# Mutating an antibody Fv against a LigA subunit domain

The target was an extradiol ring-cleavage dioxygenase LigAB LigA subunit domain-containing protein from Acidobacteriota, possibly just one domain of it. Its site was mostly helical, with a few loop residues, and mixed alanines and leucines with polar and charged side chains.

Target sequence: MAYRDFETFLRNLSKHPDFRAAFKKNKAKVMKEAGLSATEQALVLSGDKAGIRKYMGEKYAAAQEIQID

Starting Fv: VH: QVQLQESGPGLVKPSETLSLTCTVSGGSVSTKDDDLGWIRQPPGKGLEWIGSIDYTEFTLYNPSLKSRVTISVDTSKNQFSLKMNSMTAADTAVYYCARIAELDTSSGSYLGEFAFLYWGQGTLVTVSS VL: QSALTQPPSVSGAPGQRVAISCTGSSAFKLRGLAVHWYQQLPRTAPKLLIYGNSERLSGVPDRFSGSQSGTSASLVITGLQPEDEADYFCQSLDVSSKAYVFGTGTKVTVL

Predicted complex (target, then binder):
Amino acid sequence: MAYRDFETFLRNLSKHPDFRAAFKKNKAKVMKEAGLSATEQALVLSGDKAGIRKYMGEKYAAAQEIQID
Amino acid sequence: QVQLQESGPGLVKPSETLSLTCTVSGGSVSTKDDDLGWIRQPPGKGLEWIGSIDYTEFTLYNPSLKSRVTISVDTSKNQFSLKMNSMTAADTAVYYCARIAELDTSSGSYLGEFAFLYWGQGTLVTVSS
Amino acid sequence: QSALTQPPSVSGAPGQRVAISCTGSSAFKLRGLAVHWYQQLPRTAPKLLIYGNSERLSGVPDRFSGSQSGTSASLVITGLQPEDEADYFCQSLDVSSKAYVFGTGTKVTVL
């Protein structure tokens, strides 16, 4: 899967409060350690839920994983 | 050593479509670590990012150009391409392809640590009747 | 829609210090973002000099330095040399629009 690291990242944001807290503390570090591409990081930082769903495909409920500030 | 080279016509008529290709050598056109981009510069003026494409072939575009730009990749030829519809004299510029790389900093604390590390030499496109 | 504004030109004699500002508009704040700097010699492609606000790319002389204050970024050239005569551009990411943004550009003239 071309976007497996991004899928794991989005799932971790959705499912794990400690991961969400770490992300809010240092977004750049967490995204780099998760191996996100520049495009994936831009999608997350912009909060573009429709863009993330398009990137991941219709089968993922990615919209719930993009509640990011 | 990664190198990029633009190719395509130097002259385009008004209203026609520009088609440029960037050939990548010394590395793969598609890697997880790097995005690929197009930038232009009107003569004597500044740089304008046109758009980029990542390893999944997902594209980002400059909002001001998005309606008439398409970026694509051909991994079999190790190339990526720019198409821009409805060209006008205002689109006369040097067009660059570039590789967008993540560069680690000692602090590691800033958003958007992606920079245009490798550039092609540029190709002048003139829009004239 | 220039989100990053630079002075059009700066000048200095050999050996002097010049500084180039890169200021975000009211709609585009630099705080928390990386700013990168490019040198463009006449009739050549731009090349990366400084990345991540202050890191020099390998091979860049230490007379080039960068910094960011949250409202603006700065590129400083000390000990100005004739070969430093070029155009200089800052660049950052507009996260809200998912767009890379270049500054308006500054021509450095060595007197």

All structures and binding effects here were predicted by computation, and none was measured. Binder residues carry HC (heavy chain) or LC (light chain), residues without either belong to the target, and numbering is sequential along each chain. Each variant was built on and compared with the reference, meaning the best design up to that point.

## 1. HC S109I and HC E113D

In CDR-H3, HC Ser109 grazed Asn26 and Ala28, while HC Glu113 lay against target Lys32 and formed a salt bridge with it. The variant ranked about level with the start and was dropped. The isoleucine rested on Ala28 and Lys29, and the shorter aspartate kept only the salt bridge, so small effects may have cancelled.

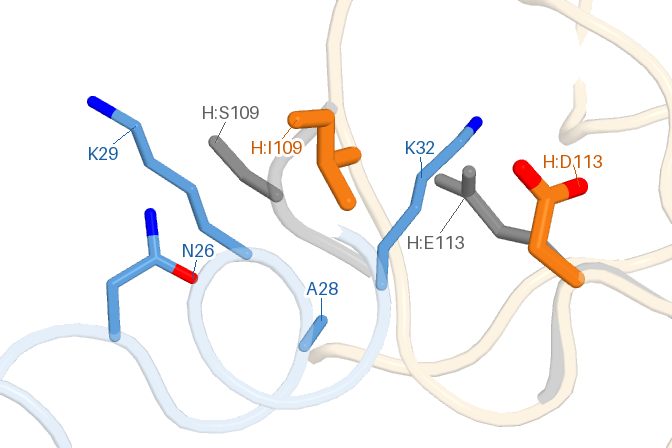
HC S109I and HC E113D by target Ala28, Lys29 and Lys32, with old side chains gray, new ones orange and target residues blue. Here and below, any dashes link polar atoms that lie close in one sampled model; a bond that most other predictions lack is treated as absent in the text.

## 2. HC K32Y and HC G108S

HC Lys32 in CDR-H1 formed a salt bridge with Asp5, whereas HC Gly108 in CDR-H3 had no consistent partner. The ranking hardly moved, and the reference stayed. The tyrosine leaned on Met1 and the serine hydrogen-bonded to target Lys32, perhaps offsetting the lost charge pair.

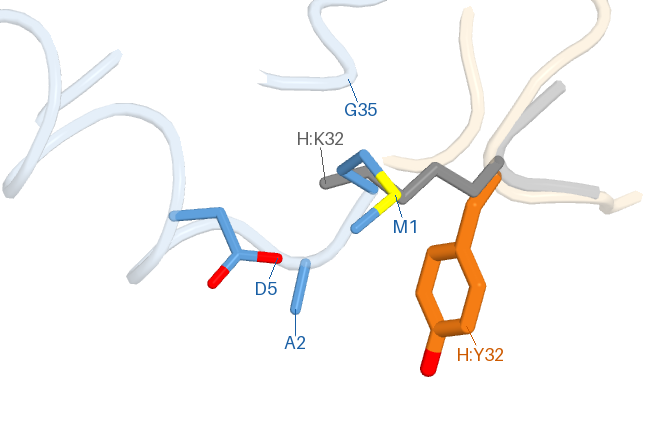
HC K32Y with target Met1, Ala2 and Asp5.

## 3. HC L60I and HC F114L

HC Leu60 in CDR-H2 touched Thr39, and HC Phe114 in CDR-H3 covered Ser37, Ala38 and Gln41. The predicted loss was large. No reliable pose emerged, so contacts could not explain it. Both mutations kept a hydrophobic side chain, which suggested that shape mattered at one position or both.

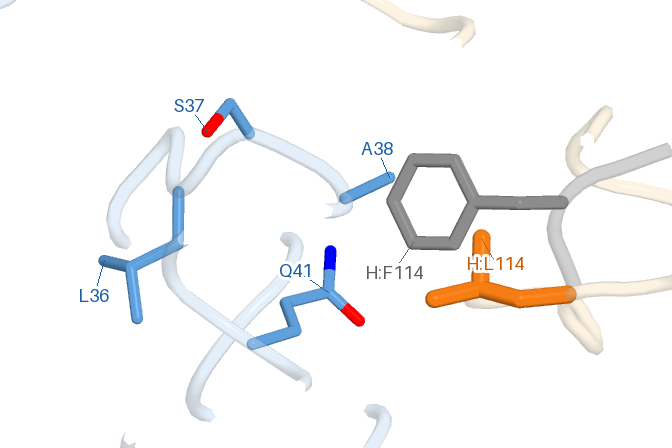
HC F114L beside target Ser37, Ala38 and Gln41.

## 4. LC V95I

LC Val95 in CDR-L3 sat against Leu45. This variant ranked better and became the reference. Isoleucine kept the same partner, and its extra carbon probably filled the space beside that leucine more snugly.

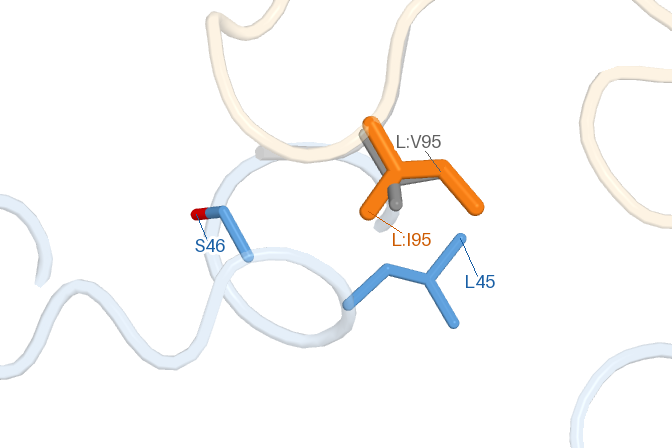
LC V95I next to target Leu45 and Ser46.

## 5. HC E102M and HC S109V

Within CDR-H3, HC Glu102 lay along target Lys32, and HC Ser109 skimmed Asn26, Ala28 and Lys29. The result was a near tie, so neither mutation was kept. Methionine preserved the lysine contact, valine stayed peripheral, and HC Asp104 lost its salt bridge to that lysine. Those two acidic contacts appeared dispensable.

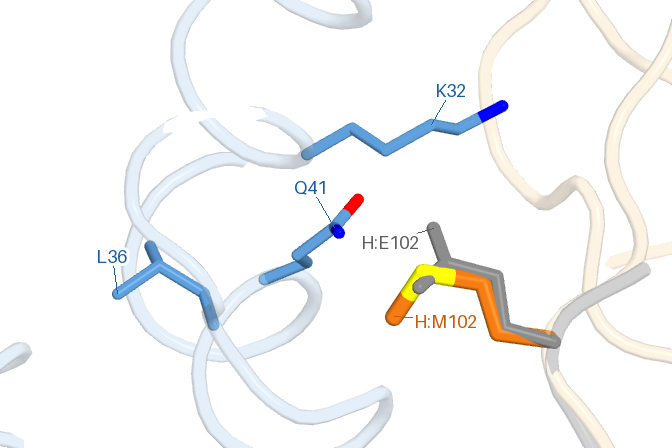
HC E102M with target Lys32, Leu36 and Gln41.

## 6. HC K32H and HC F114Y

HC Lys32 paired with Asp5, and the HC Phe114 ring lay over Ser37, Ala38 and Gln41. The variant ranked far worse. Histidine touched Ala2 instead, while tyrosine hydrogen-bonded to Gln41 and the backbone of Leu36 and Ala38. Elsewhere, HC Asp35 and HC Tyr55 lost their bonds to the target backbone. Accommodating the hydroxyl may have shifted the binder, although the histidine could also have contributed.

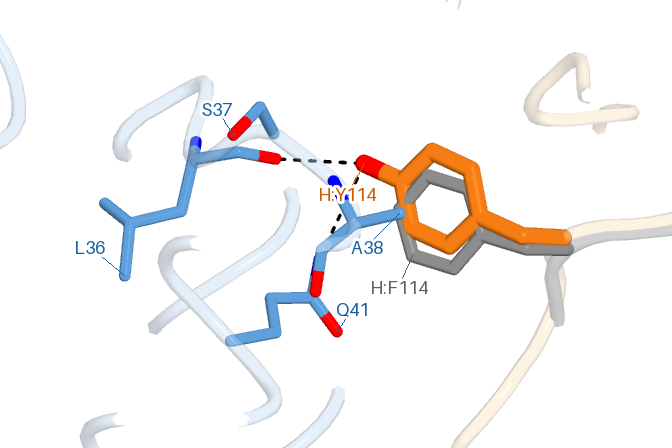
HC F114Y among target Leu36, Ser37, Ala38 and Gln41.

## 7. HC S109G

HC Ser109 made only glancing contact with Asn26, Ala28 and Lys29. Removing its side chain left the ranking essentially unchanged and the reference in place. Glycine still brushed Asn26 and Ala28, consistent with a position that contributed little.

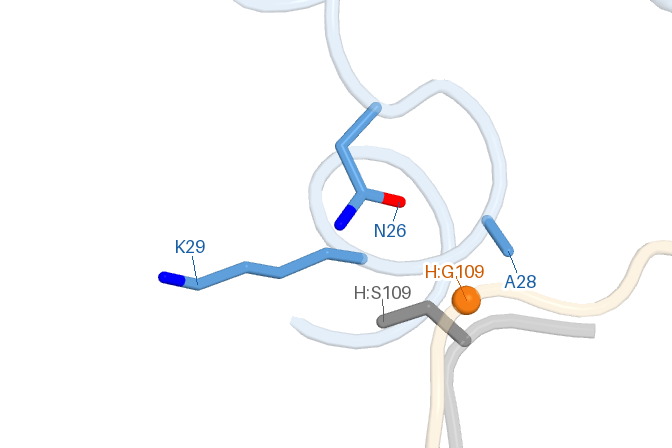
HC S109G near target Asn26, Ala28 and Lys29.

## 8. HC F58H and HC F114L

HC Phe58 in CDR-H2 nestled among Thr39, Leu43, Lys54 and target Tyr55, while HC Phe114 met Ser37, Ala38 and Gln41. A large predicted loss followed, and the complex could not be modelled with confidence. The smaller, more polar histidine and the nonaromatic leucine could each have weakened packing.

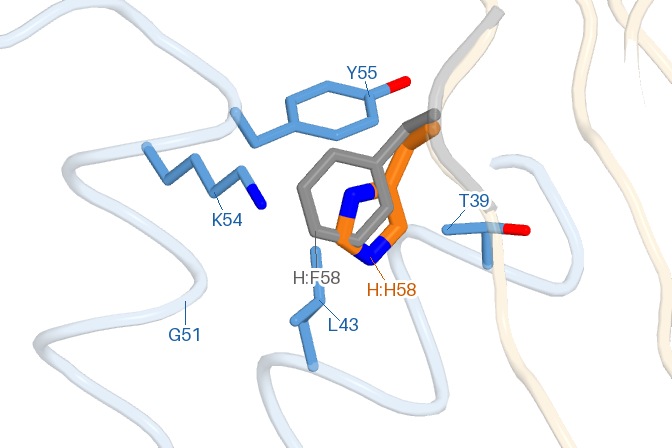
HC F58H, overlaid on the reference pose, with target Thr39, Leu43, Lys54 and Tyr55.

## 9. HC L60F

HC Leu60 rested on Thr39. With phenylalanine there, the design ranked far worse. There was no dependable pose to inspect, but a rigid ring may have been too bulky for a space that suited leucine.

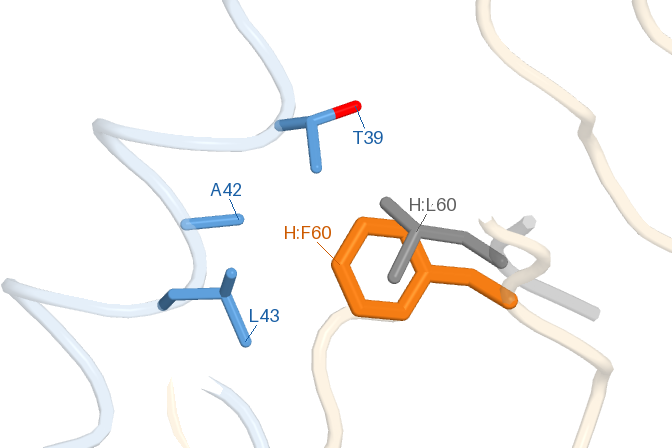
HC L60F by target Thr39, Ala42 and Leu43.

## 10. HC F114L

Here HC Phe114, the partner of Ser37, Ala38 and Gln41, was mutated alone. The predicted loss was large, and the binding mode was uncertain. This mutation was therefore enough to account for variants 3 and 8, without clearing their other mutations. A flat ring probably covered these residues in a way branched leucine could not.

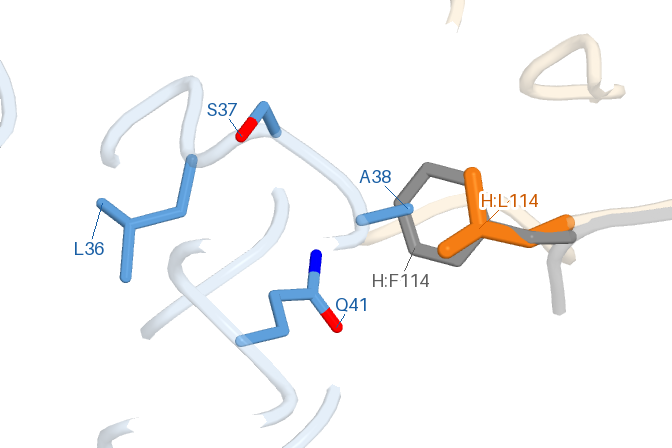
HC F114L, overlaid on the reference pose, with target Ser37, Ala38 and Gln41.

## 11. HC Y55Q and LC S96D

HC Tyr55 in CDR-H2 contacted Ala2, Ser37 and Glu40, hydrogen-bonding to Glu40 and the Ala2 backbone. LC Ser96 in CDR-L3 just reached Ser46. The pair ranked worse. Glutamine merely brushed Ala2, aspartate remained marginal, and the Asp5 salt bridge and a bond to the Thr39 backbone disappeared. Losing the ring seemed the likelier cause, though it was not isolated.

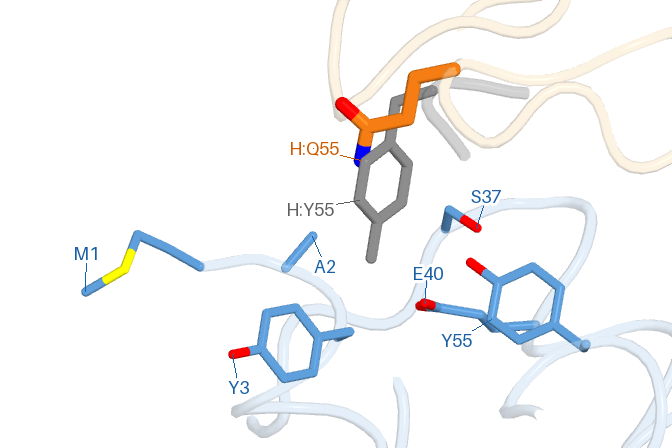
HC Y55Q with target Ala2, Ser37 and Glu40.

## 12. HC T56W

HC Thr56 in CDR-H2 leaned on target Tyr55. The mutation brought a large predicted loss. Tryptophan kept that contact and reached Lys59 and Ala63, but HC Lys32 lost its salt bridge and HC Asp35 its bond to the Thr39 backbone. The bulky indole probably gained its contacts by displacing the binder.

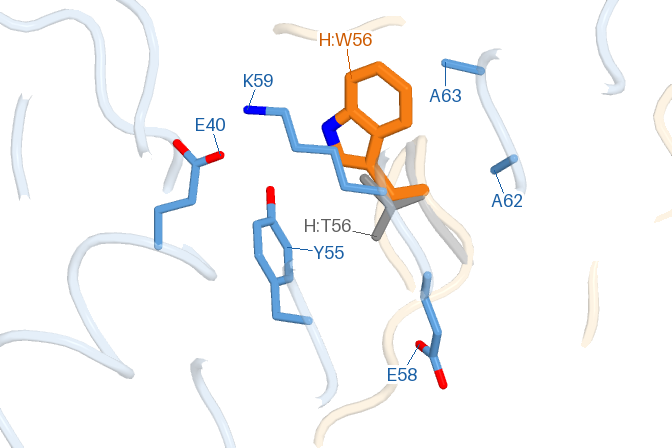
HC T56W, with the old binder overlaid on the new pose, near target Tyr55, Lys59 and Ala63.

## 13. LC I95T and LC K98R

In CDR-L3, LC Ile95 touched Leu45, and LC Lys98 stretched across Ala42, Leu43 and Ser46 to a salt bridge with Asp48. This variant ranked far worse and gave no trustworthy pose. Threonine may have been too polar for Leu45, or arginine's broad tip may have fitted poorly despite keeping the charge.

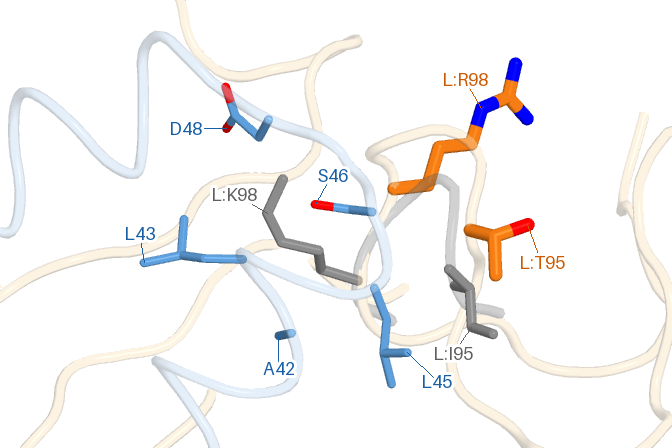
LC I95T and LC K98R with target Ala42, Leu43, Leu45, Ser46 and Asp48.

## 14. HC F58Y and HC D104A

HC Phe58 contacted Thr39, Leu43, Lys54 and target Tyr55, and HC Asp104 in CDR-H3 formed a salt bridge with target Lys32. Together the mutations gave a predicted gain, and both were carried forward. Tyrosine retained the ring's partners, alanine made no lasting contact, and HC Tyr55 picked up Tyr3. The hydroxyl may have suited this partly polar patch, but removing the aspartate could equally have helped.

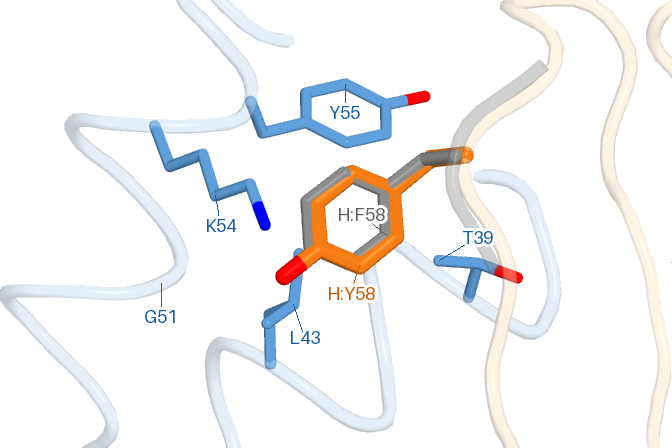
HC F58Y among target Thr39, Leu43, Lys54 and Tyr55.

## 15. HC T56I and HC G108P

HC Thr56 touched target Tyr3 and Tyr55, while HC Gly108 grazed Ala28, Lys29 and target Lys32. The variant ranked better and took over as the reference.

Isoleucine stayed on target Tyr55, and proline settled against Ala28 and Lys29. HC Thr105 gained hydrogen bonds to target Lys32 and HC Tyr110 reached Lys27, although CDR-H2 gave up contacts with Ser37 and Glu40. Proline may have stiffened CDR-H3 in a useful shape, and isoleucine may have added hydrophobic surface without tryptophan's bulk. Their effects were not separated.

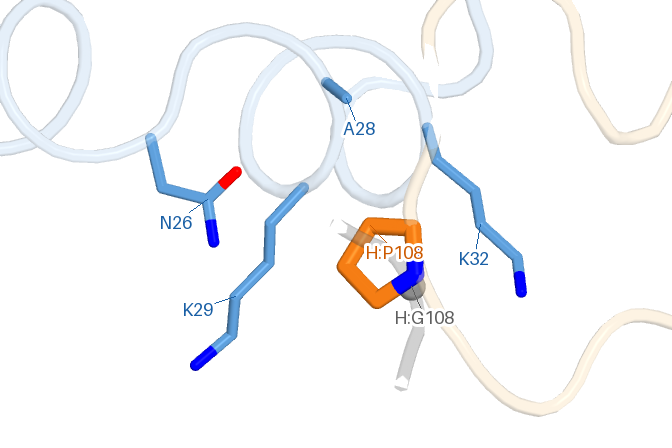
HC G108P beside target Ala28, Lys29 and Lys32.

## 16. HC K32R and HC I56T

HC Lys32 paired with Asp5, and HC Ile56 lay against target Tyr55. The outcome was a predicted loss. Arginine kept the salt bridge and added bonds to the Ala2 and Gly35 backbone, and threonine still touched the tyrosine, but packing on Tyr3 and Asp48 was lost elsewhere. This fitted a preference for HC Ile56, although arginine could also have been responsible.

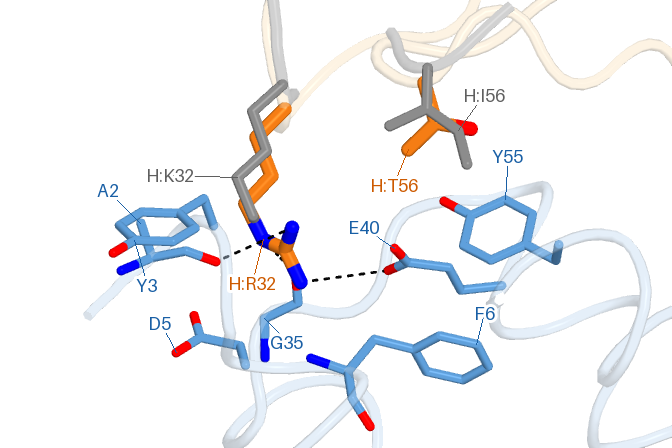
HC K32R and HC I56T with target Ala2, Asp5, Gly35 and Tyr55.

## 17. HC E102D and LC K29N

Neither HC Glu102 nor LC Lys29, in CDR-L1, consistently touched the target in this reference. The variant ranked about the same and was not adopted. Aspartate formed a salt bridge with target Lys32, while asparagine stayed out of contact. The HC Thr105 bonds and the HC Tyr110 contact with Lys27 vanished as CDR-H2 regained Ser37 and Glu40, apparently an even trade.

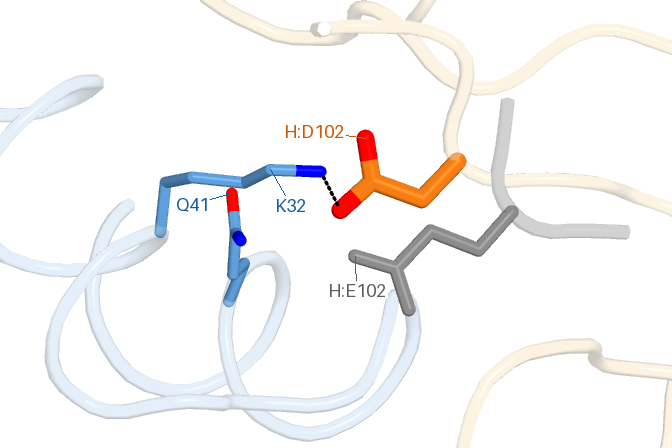
HC E102D near target Lys32 and Gln41.

## 18. HC Y58L and HC L111G

HC Tyr58 spanned Thr39, Leu43, Lys54 and target Tyr55, and HC Leu111 in CDR-H3 covered Ala38 and Gln41. The design ranked far worse. The new leucine no longer reached Leu43 or Lys54, glycine only skimmed Gln41 and Leu45, and HC Asp54 and HC Thr105 each lost hydrogen bonding. Shrinking either side chain, or both, probably left the interface underpacked.

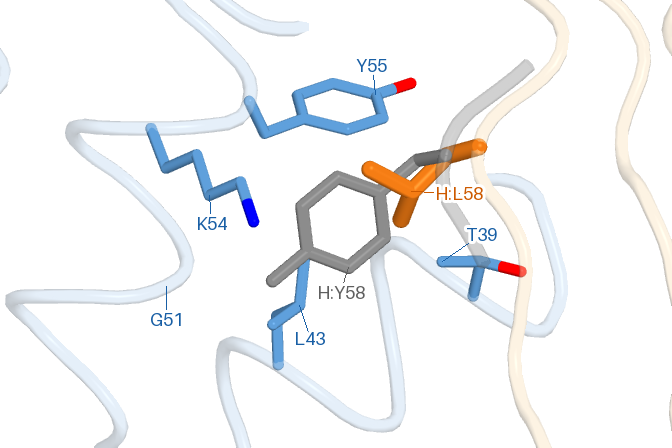
HC Y58L with target Thr39, Leu43, Lys54 and Tyr55.

## The resulting design

Variant 15 was the best overall and ranked far better than the start, with a confidently predicted interface. It carried LC V95I together with HC T56I, F58Y, D104A and G108P.

Final sequence: VH: QVQLQESGPGLVKPSETLSLTCTVSGGSVSTKDDDLGWIRQPPGKGLEWIGSIDYIEYTLYNPSLKSRVTISVDTSKNQFSLKMNSMTAADTAVYYCARIAELATSSPSYLGEFAFLYWGQGTLVTVSS VL: QSALTQPPSVSGAPGQRVAISCTGSSAFKLRGLAVHWYQQLPRTAPKLLIYGNSERLSGVPDRFSGSQSGTSASLVITGLQPEDEADYFCQSLDISSKAYVFGTGTKVTVL

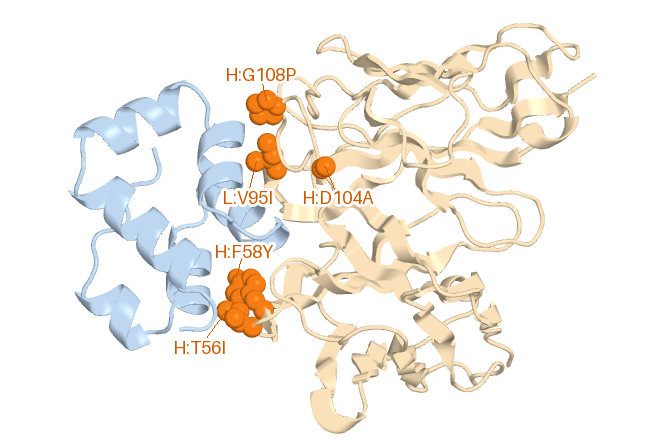
The whole final complex, with the target pale blue, the binder pale orange and side chains that differ from the start as orange spheres.

## What this target wants from a binder

The predictions favored close-fitting side chains along the target from Ser37 to Tyr55. The clearest preferences, from single mutations, were HC Phe114 over Ser37 and Ala38, leucine rather than phenylalanine at HC position 60, and LC Ile95 against Leu45.

Paired mutations gave less direct support to aromatic HC Tyr55 and HC Tyr58, medium-sized hydrophobic HC Ile56 and HC Leu111, rigid HC Pro108, and LC Lys98 reaching Asp48. In the final model, HC Asp35, HC Asp54 and HC Thr105 supplied hydrogen bonds, but they were never mutated. HC positions 102 and 109 tolerated varied side chains.

The predictions disfavored leucine at HC position 114, large rings at HC positions 56 and 60, and variants that trimmed the main packing residues. Extra hydrogen bonds or a longer reach were no guarantee of a predicted gain, especially when established contacts were lost in exchange.